The target is a DUF3509 domain-containing protein from Pseudomonadaceae: MQFEYDNENLMMALELYKNKRIAIQLTCETGEPYSVLTTNIVDAVLADDEVCISDWNHPADLLEVVLASGRFEDTLAKRRTGFVDAPVWRIKCPELLAEIARLRS

The starting binder is an antibody Fv: VH: QVQLVQSGAEVKKPGSSVKVSCKASGGFSDHNIIHWVRQAPGQGLEWMGGIKLMNDKADYNQRFKGRVTITADESTSTAYMELSSLRSEDTAVYYCARSSLLTLGEIAMKYWGQGTLVTVSS VL: DIVMTQTPLSLSVTPGQPASISCRSSQSLRASKRRYSLHWYLQKPGQSPQLLIYFASNRASGVPDRFSGSGSGTDFTLKISRVEAEDVGVYYCMQDLKLPYTFGQGTKLEIK

Co-folded model of the target and the binder:
Amino acid sequence: MQFEYDNENLMMALELYKNKRIAIQLTCETGEPYSVLTTNIVDAVLADDEVCISDWNHPADLLEVVLASGRFEDTLAKRRTGFVDAPVWRIKCPELLAEIARLRS
Amino acid sequence: QVQLVQSGAEVKKPGSSVKVSCKASGGFSDHNIIHWVRQAPGQGLEWMGGIKLMNDKADYNQRFKGRVTITADESTSTAYMELSSLRSEDTAVYYCARSSLLTLGEIAMKYWGQGTLVTVSS
Amino acid sequence: DIVMTQTPLSLSVTPGQPASISCRSSQSLRASKRRYSLHWYLQKPGQSPQLLIYFASNRASGVPDRFSGSGSGTDFTLKISRVEAEDVGVYYCMQDLKLPYTFGQGTKLEIK
């Protein structure tokens, strides 16, 4: 799953955390790790298609590009971790949802 | 203050195994990667492998041909490296190091343990 | 494996003078349009390695601004604008683009 940011092609790679919550890693075109979009707040209450976003670790314009793609919806909910509140996004993209179902099976 | 604390020096015979521990005093995060790097006396650095704590996936340098096993125990914030079928050429200082996927200055191996000398002699 | 070749292997410098260390990789270390997976470490005598420069040109936290990194593709350079006594040790370049991760042979810097 590709998107452009700052004249680079980045990829979304889906994994599961040990607690089976969704991890979304951003990678470079060569597969090298770029960052992790999500954060794993173990005690947070989330629906099965929801993720917490590590927005303090990403430029705001990167997150705007990802949201503008339509693959996610900002639920406007937040979950506390330490001194910050992580935004909760819902996954809307059918390809991402299908991959999540495969990872969970 | 040292953030990664390794187990003490060991003397081993050829053919045996050694297991070196690396404890993070501030705990682990699931976005951390724990690496193992060795340095033979008077020589350079050699990456042995690493474990991604998000899912406990380990990757290895194939030079060791399955002699290396890297694990982590989140409950004790301790990573382990086990090297089997020891040879005299395995005499080295073994370092653990930590990187983080969330913090740019820590994507590289920013934090290092103090090193563990393993001596293999007959 | 990606081979990392450092030059020189040994460097003797008068305090206050500049120093330059070259690192050449056997393949491009380009991870993206703007990012090269090349890092520099210093190992002072009797100590563990410490990170100096990440992604070719970014100084790690706490590293003095007399250290700078540059380069692209397969050719990278670490520069020290004015060498101080505390800069003594062995400098390593390292790539983490492709498994297995590999280091250069090291460059020993001494004070003349």

Binder residues carry the prefix H: (heavy) or L: (light), target residues carry none, and numbering is sequential along each chain. At the site, CDR-H1 and CDR-H2 meet Glu15, Tyr17 and Lys18, while CDR-H3 lies against Pro33 and Val36. The light chain faces Tyr34 and the acidic Asp6, Glu8 and Glu32. All structures and binding effects here are computed estimates, not measurements. Each variant builds on the best design so far, called the working design.

## Variant 1: two CDR-L1 arginines

The binder with L:R34T and L:R35I is predicted to be comparable to the starting design. L:Thr34 gives up the salt bridge to Asp6 but adds a hydrogen bond to Glu8, and L:Ile35 rests on Tyr34 as the arginine did. New heavy-chain contacts with Tyr34, Val36 and Thr38 may offset the lost charge pair. Neither change is kept.

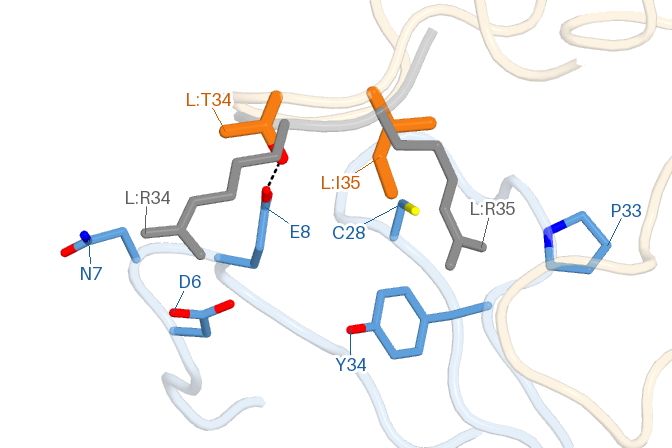
L:R34T and L:R35I near Asp6, Glu8 and Tyr34, with old side chains gray, new ones orange and target residues blue. Each close-up shows one of several predicted models, with close polar atoms joined by dashes; only those that persist from model to model count as bonds in the text.

## Variant 2: two CDR3 leucines

The pairing of H:L102A and L:L97H is a predicted gain for binding. L:Leu97 only leaned on Glu32, whereas histidine hydrogen-bonds to it and also reaches Thr30. A polar ring plausibly suits this acidic spot better. H:Ala102 still touches Val36, although H:Leu101 no longer does. Both changes enter the working design.

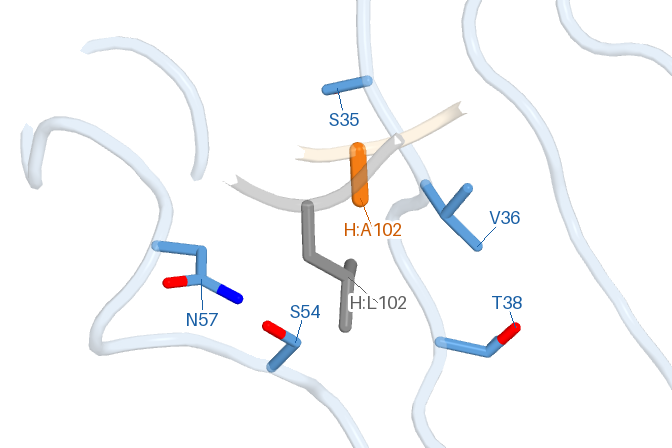
H:L102A near Ser35, Val36 and Asn57.

## Variant 3: neighbors in CDR-H1

All told, the H:D30P and H:H31Y variant is expected to bind far more weakly. Proline loses the hydrogen bond to Asn40 and most of the contact with Tyr17. H:Tyr31 bonds to Thr38 and Thr39, abandoning the histidine's hydrogen bond and packing with Tyr17. Releasing Tyr17 at both positions is a likely cost, and the pair is dropped.

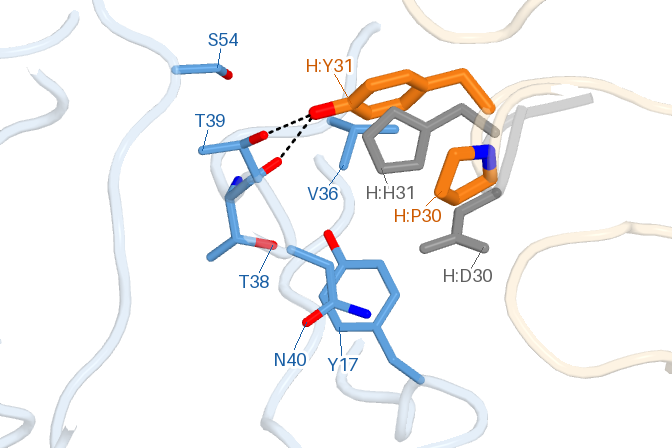
H:D30P and H:H31Y near Tyr17, Thr38, Thr39 and Asn40.

## Variant 4: changes in three loops

With H:D56L, H:L101V and L:R35W, the binder is predicted to be much weaker than the working design. Beforehand, H:Asp56 forms a salt bridge with Lys18, H:Leu101 touches Pro33 and L:Arg35 touches Tyr34. The variant cannot be placed reliably on the target, so its contacts offer no explanation, though leucine cannot form a salt bridge. Nothing is kept.

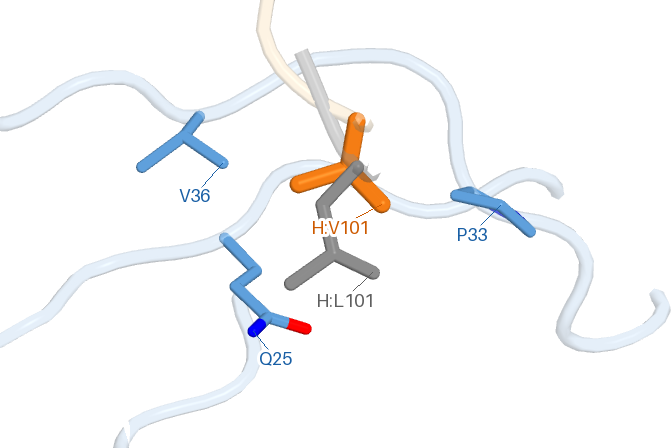
H:L101V with Gln25, Pro33 and Val36.

## Variant 5: CDR-H3 and CDR-L1

Together, H:A102L, L:R30Q and L:R34T are a computed loss for binding. The restored H:Leu102 meets Asn57 instead of Val36, and L:Thr34 contacts Glu8 but lacks the Asp6 salt bridge. Position L:30 only grazes Thr30 with either residue. Since L:Thr34 is tolerated in variant 1, the missing bridge may not be the whole cause. The working design stands.

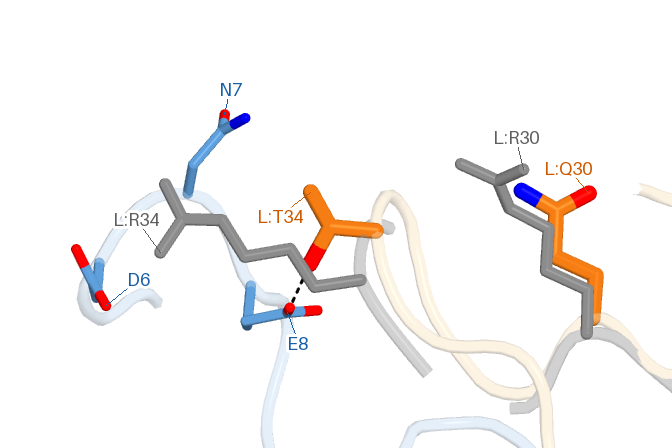
L:R34T and L:R30Q with Asp6, Asn7 and Glu8.

## Variant 6: positions L:32 and L:97

Overall, the L:S32T and L:H97L variant is modelled as binding more weakly. L:Thr32 keeps the hydrogen bond to Glu8 and adds packing against Glu8, Cys28 and Tyr34. L:Leu97, however, loses the Glu32 hydrogen bond and the Thr30 contact. The extra packing apparently fails to compensate, and both changes are set aside.

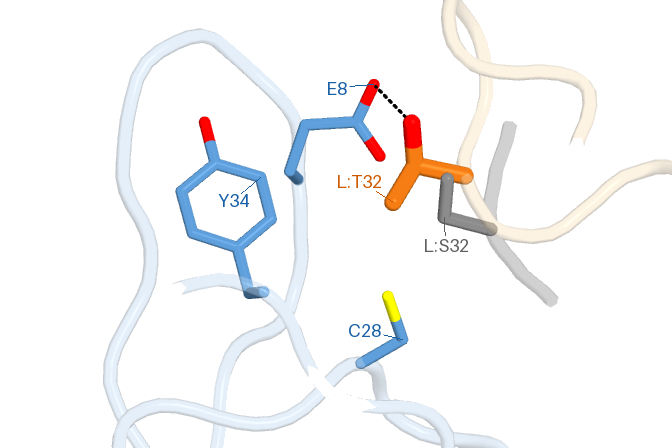
L:S32T near Glu8, Cys28 and Tyr34.

## Variant 7: positions L:31 and L:97

The binder carrying L:A31H and L:H97T is predicted to be weaker than the working design. Small L:Ala31 fits against Cys28 and Glu32, while histidine, perhaps too bulky there, only brushes Thr30. L:Thr97 makes no lasting contact. Both positions thus let go of Glu32, and neither change is retained.

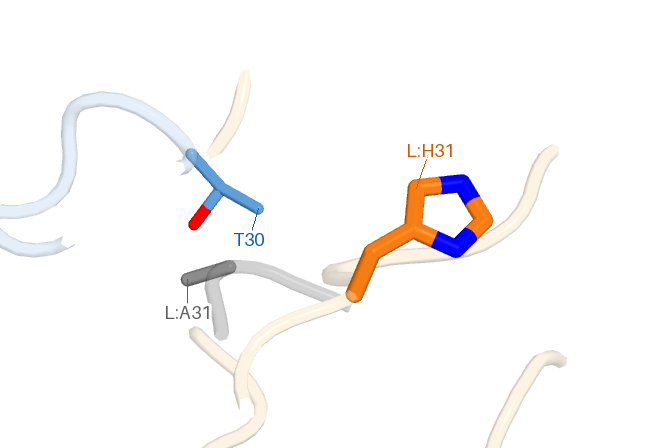
L:A31H near Thr30, with the old binder laid onto the new pose.

## Variant 8: three polar side chains

The combination of H:I107N, L:R30Q and L:D96S is an expected gain for binding. H:Ile107 hardly reached the target, but asparagine hydrogen-bonds to the Pro33 backbone. Elsewhere in CDR-H3, H:Leu101 gains a backbone bond with Val36, H:Thr103 meets Asn57 and H:Leu104 meets Tyr34.

The two light-chain positions stay marginal, though removing L:Asp96 may ease repulsion from Glu32. The credit cannot be divided, and all three changes join the working design.

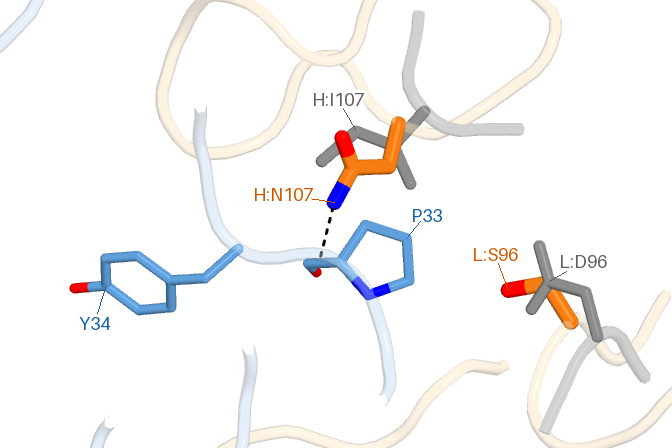
H:I107N and L:D96S with Pro33 and Tyr34.

## Variant 9: neighbors in CDR-L1

On balance, the L:S32R and L:K33G variant is predicted to bind far more weakly. L:Arg32 trades serine's hydrogen bond to Glu8 for a salt bridge with Glu4, and glycine gives up the packing on Asn7. The hydrogen bonds from L:Ala31 to Thr30 and L:His97 to Glu32 also vanish, suggesting that the light chain sits differently. The pair is discarded.

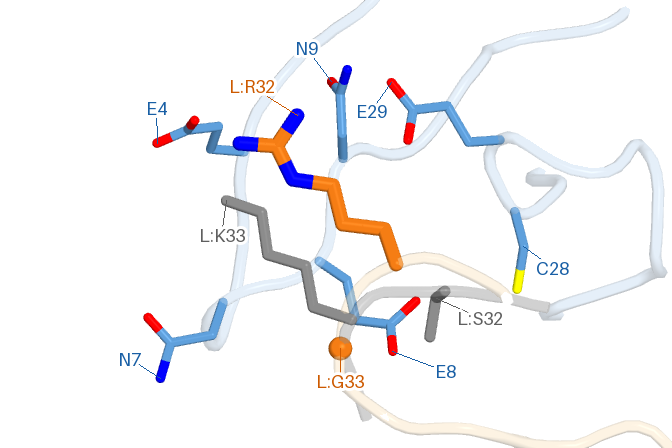
L:S32R and L:K33G near Glu4, Asn7, Glu8 and Glu29.

## Variant 10: three light-chain positions

With L:A31L, L:K33T and L:H97S, computed binding is weaker than for the working design. L:Leu31 lies against Cys28 and Glu32 but loses the backbone hydrogen bond to Thr30, and position L:33 shifts from Asn7 to Glu8. L:Ser97 scarcely reaches Glu32. Added packing again seems a poor exchange for hydrogen bonds here, and nothing carries forward.

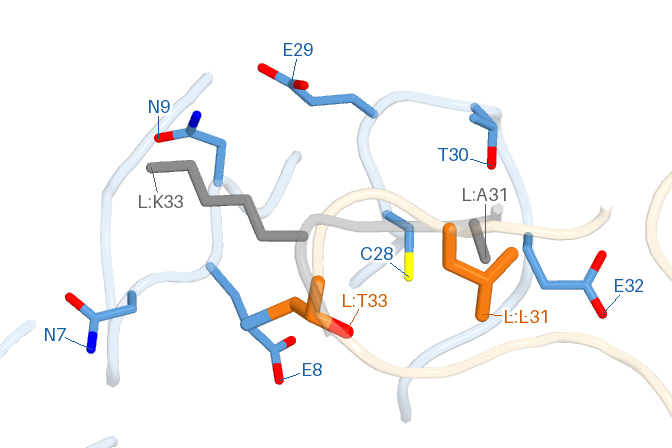
L:A31L and L:K33T near Glu8, Cys28, Thr30 and Glu32.

## Variant 11: the first loop of each chain

Combining H:D30Y with L:R34S is a predicted loss for binding. H:Tyr30 spreads over Tyr17, Asn40 and Val42 without the aspartate's hydrogen bond to Asn40. L:Ser34 loses the Asp6 salt bridge, and the bridge that L:Arg35 makes to Glu8 in the working design goes too. Either change could be responsible, and neither is kept.

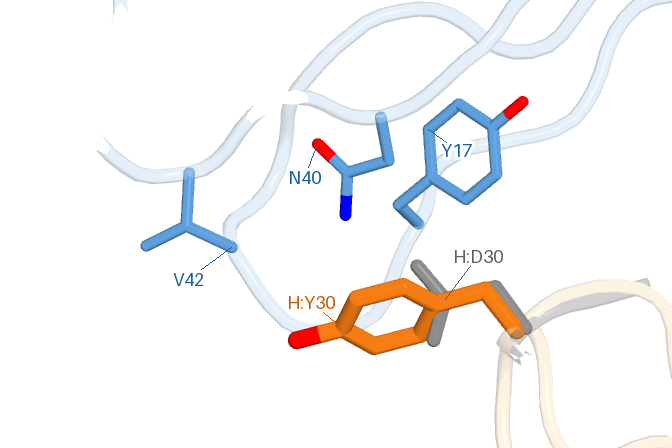
H:D30Y near Tyr17, Asn40 and Val42.

## Variant 12: within CDR-H3

All told, the H:L104Q and H:N107I variant is expected to bind about as well as the working design. H:Gln104 exchanges packing on Tyr34 for a hydrogen bond to its backbone. H:Ile107 does the reverse, replacing the bond to Pro33 with packing on Pro33 and Tyr34. The trades may cancel, so H:Asn107 does not look essential. The working design is unchanged.

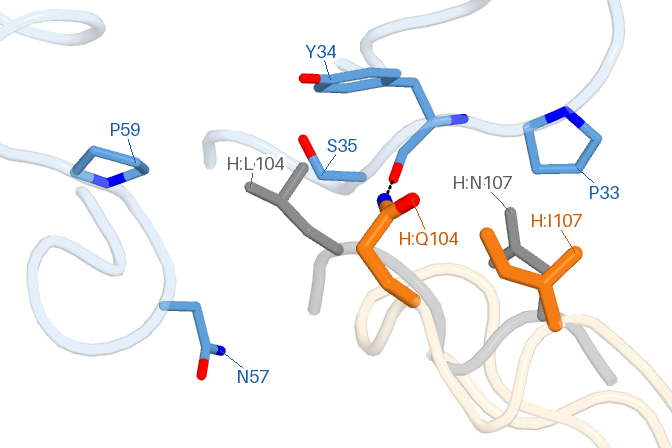
H:L104Q and H:N107I near Pro33, Tyr34 and Ser35.

## Variant 13: positions L:34 and L:97

The binder with L:R34S and L:H97L is modelled as weaker than the working design. L:Ser34 hydrogen-bonds to Glu8, but CDR-L1 loses its salt bridges to Asp6 and Glu8. L:Leu97 retains only Thr30. L:Ser96 picks up a hydrogen bond to Glu32, apparently too little to make up the difference, and the changes are dropped.

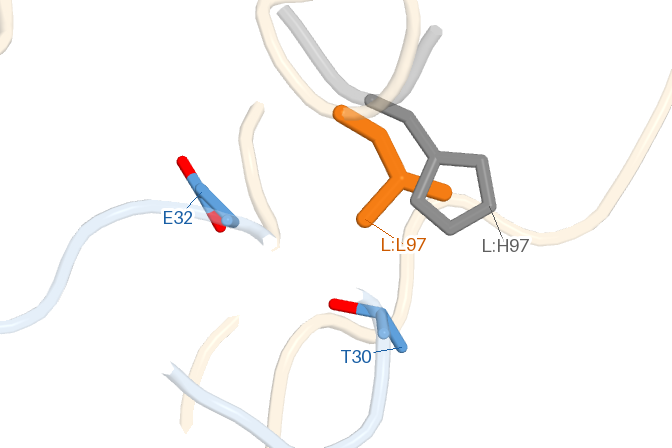
L:H97L near Thr30 and Glu32.

## Variant 14: CDR-H2 and CDR-L3

The set H:K52R, H:M54I and L:S96Y makes little predicted difference to binding. H:Arg52 preserves the Glu15 salt bridge and adds a hydrogen bond to Gln25. H:Ile54 keeps Tyr17, Ala23 and the backbone bond with Lys18, while losing Glu15 and Val36. L:Tyr96 remains peripheral. Similar chemistry in CDR-H2 probably explains the tie, and the working design stays.

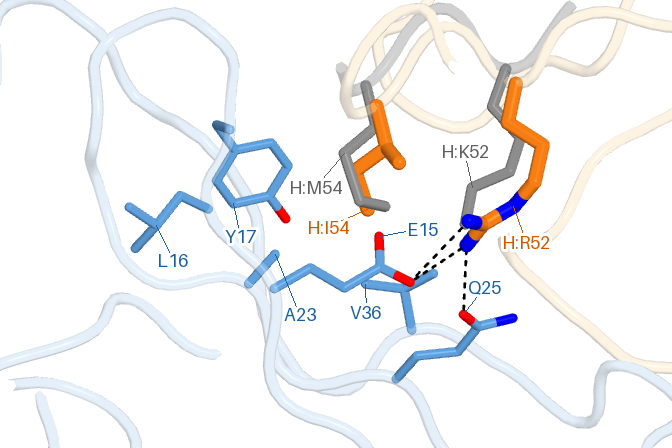
H:K52R and H:M54I near Glu15, Tyr17, Ala23 and Gln25.

## Variant 15: acids, amides and a ring

Overall, the H:D56N, H:N107D and L:H97Y variant is predicted to bind far more weakly. Neutral H:Asn56 loses the Lys18 salt bridge. H:Asp107, lacking asparagine's donor group, loses the bond to the Pro33 backbone, and L:Tyr97 leaves Glu32. Other residues make new bonds to Lys18, but these seemingly cannot cover the losses. None of the changes is adopted.

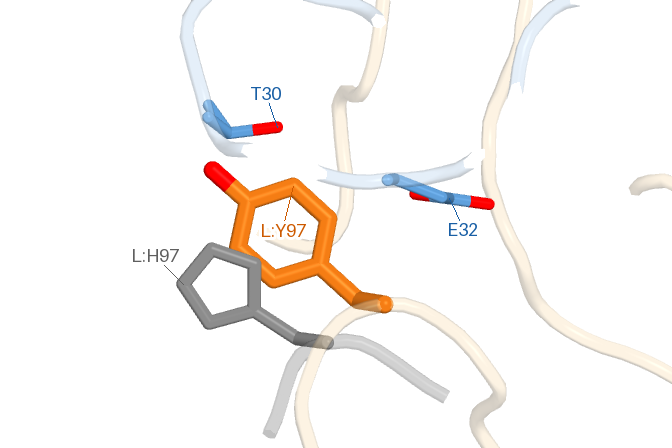
L:H97Y near Thr30 and Glu32.

## Variant 16: two basic side chains

With H:N55R and L:R34K, the binder is predicted to be stronger than the working design. H:Arg55 replaces a hydrogen bond to Glu15 with packing along Glu15 and Leu16 and a bond to the Leu16 backbone. L:Lys34 keeps the Asp6 salt bridge, adds a bond to that residue's backbone and rests on Glu8.

These gains appear to outweigh losses that include the salt bridge from H:Lys52 to Glu15 and the backbone bond from H:Met54 to Lys18. Both changes are kept.

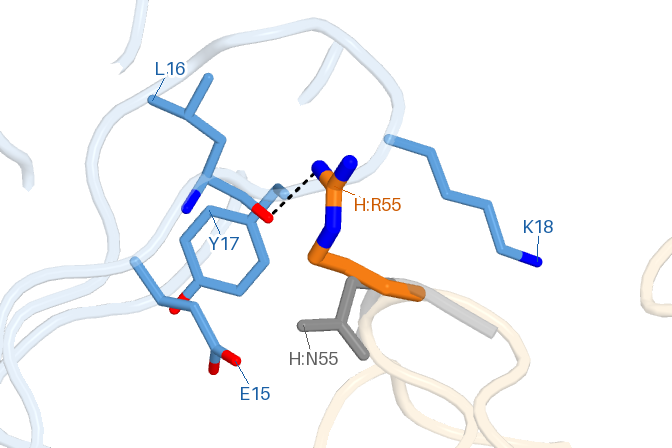
H:N55R near Glu15, Leu16, Tyr17 and Lys18.

## What the target asks of a binder

Variant 16 is the best design overall, with a confidently modelled interface and far better predicted binding than the start. It carries H:N55R, H:L102A, H:I107N, L:R30Q, L:R34K, L:D96S and L:L97H.

Its sequence is: VH: QVQLVQSGAEVKKPGSSVKVSCKASGGFSDHNIIHWVRQAPGQGLEWMGGIKLMRDKADYNQRFKGRVTITADESTSTAYMELSSLRSEDTAVYYCARSSLATLGENAMKYWGQGTLVTVSS VL: DIVMTQTPLSLSVTPGQPASISCRSSQSLQASKKRYSLHWYLQKPGQSPQLLIYFASNRASGVPDRFSGSGSGTDFTLKISRVEAEDVGVYYCMQSHKLPYTFGQGTKLEIK

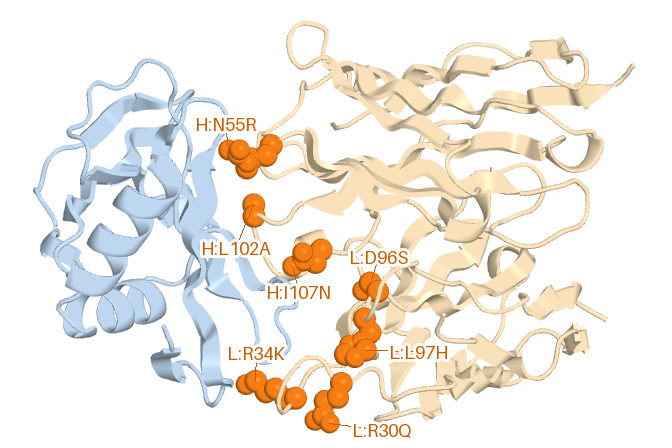
The final complex, with the target pale blue, the binder pale orange and side chains that differ from the start as orange spheres.

No change is tested alone, so preferences at single positions are inferences. On the light chain, the predictions favor hydrogen-bond donors and positive charge facing the target's acids. The most consistent case is L:His97 at Glu32, since every variant replacing it fares worse. Small residues suit L:31 and L:32, and a basic residue at L:34 pairs with Asp6, although threonine is tolerated there in one setting.

On the heavy chain, the predictions favor H:Asp30 and H:His31 around Tyr17, an acid at H:56 for Lys18, a hydrophobic residue at H:54 and arginine at H:55. CDR-H3 does well lying along the backbone from Pro33 to Val36, with alanine at H:102 and some freedom to trade polar and nonpolar residues between H:104 and H:107.

The predictions argue against enlarging L:31 or L:32, neutralizing H:Asp56, and giving up the hydrogen bonds to Glu32 or Asn40 in exchange for more packing.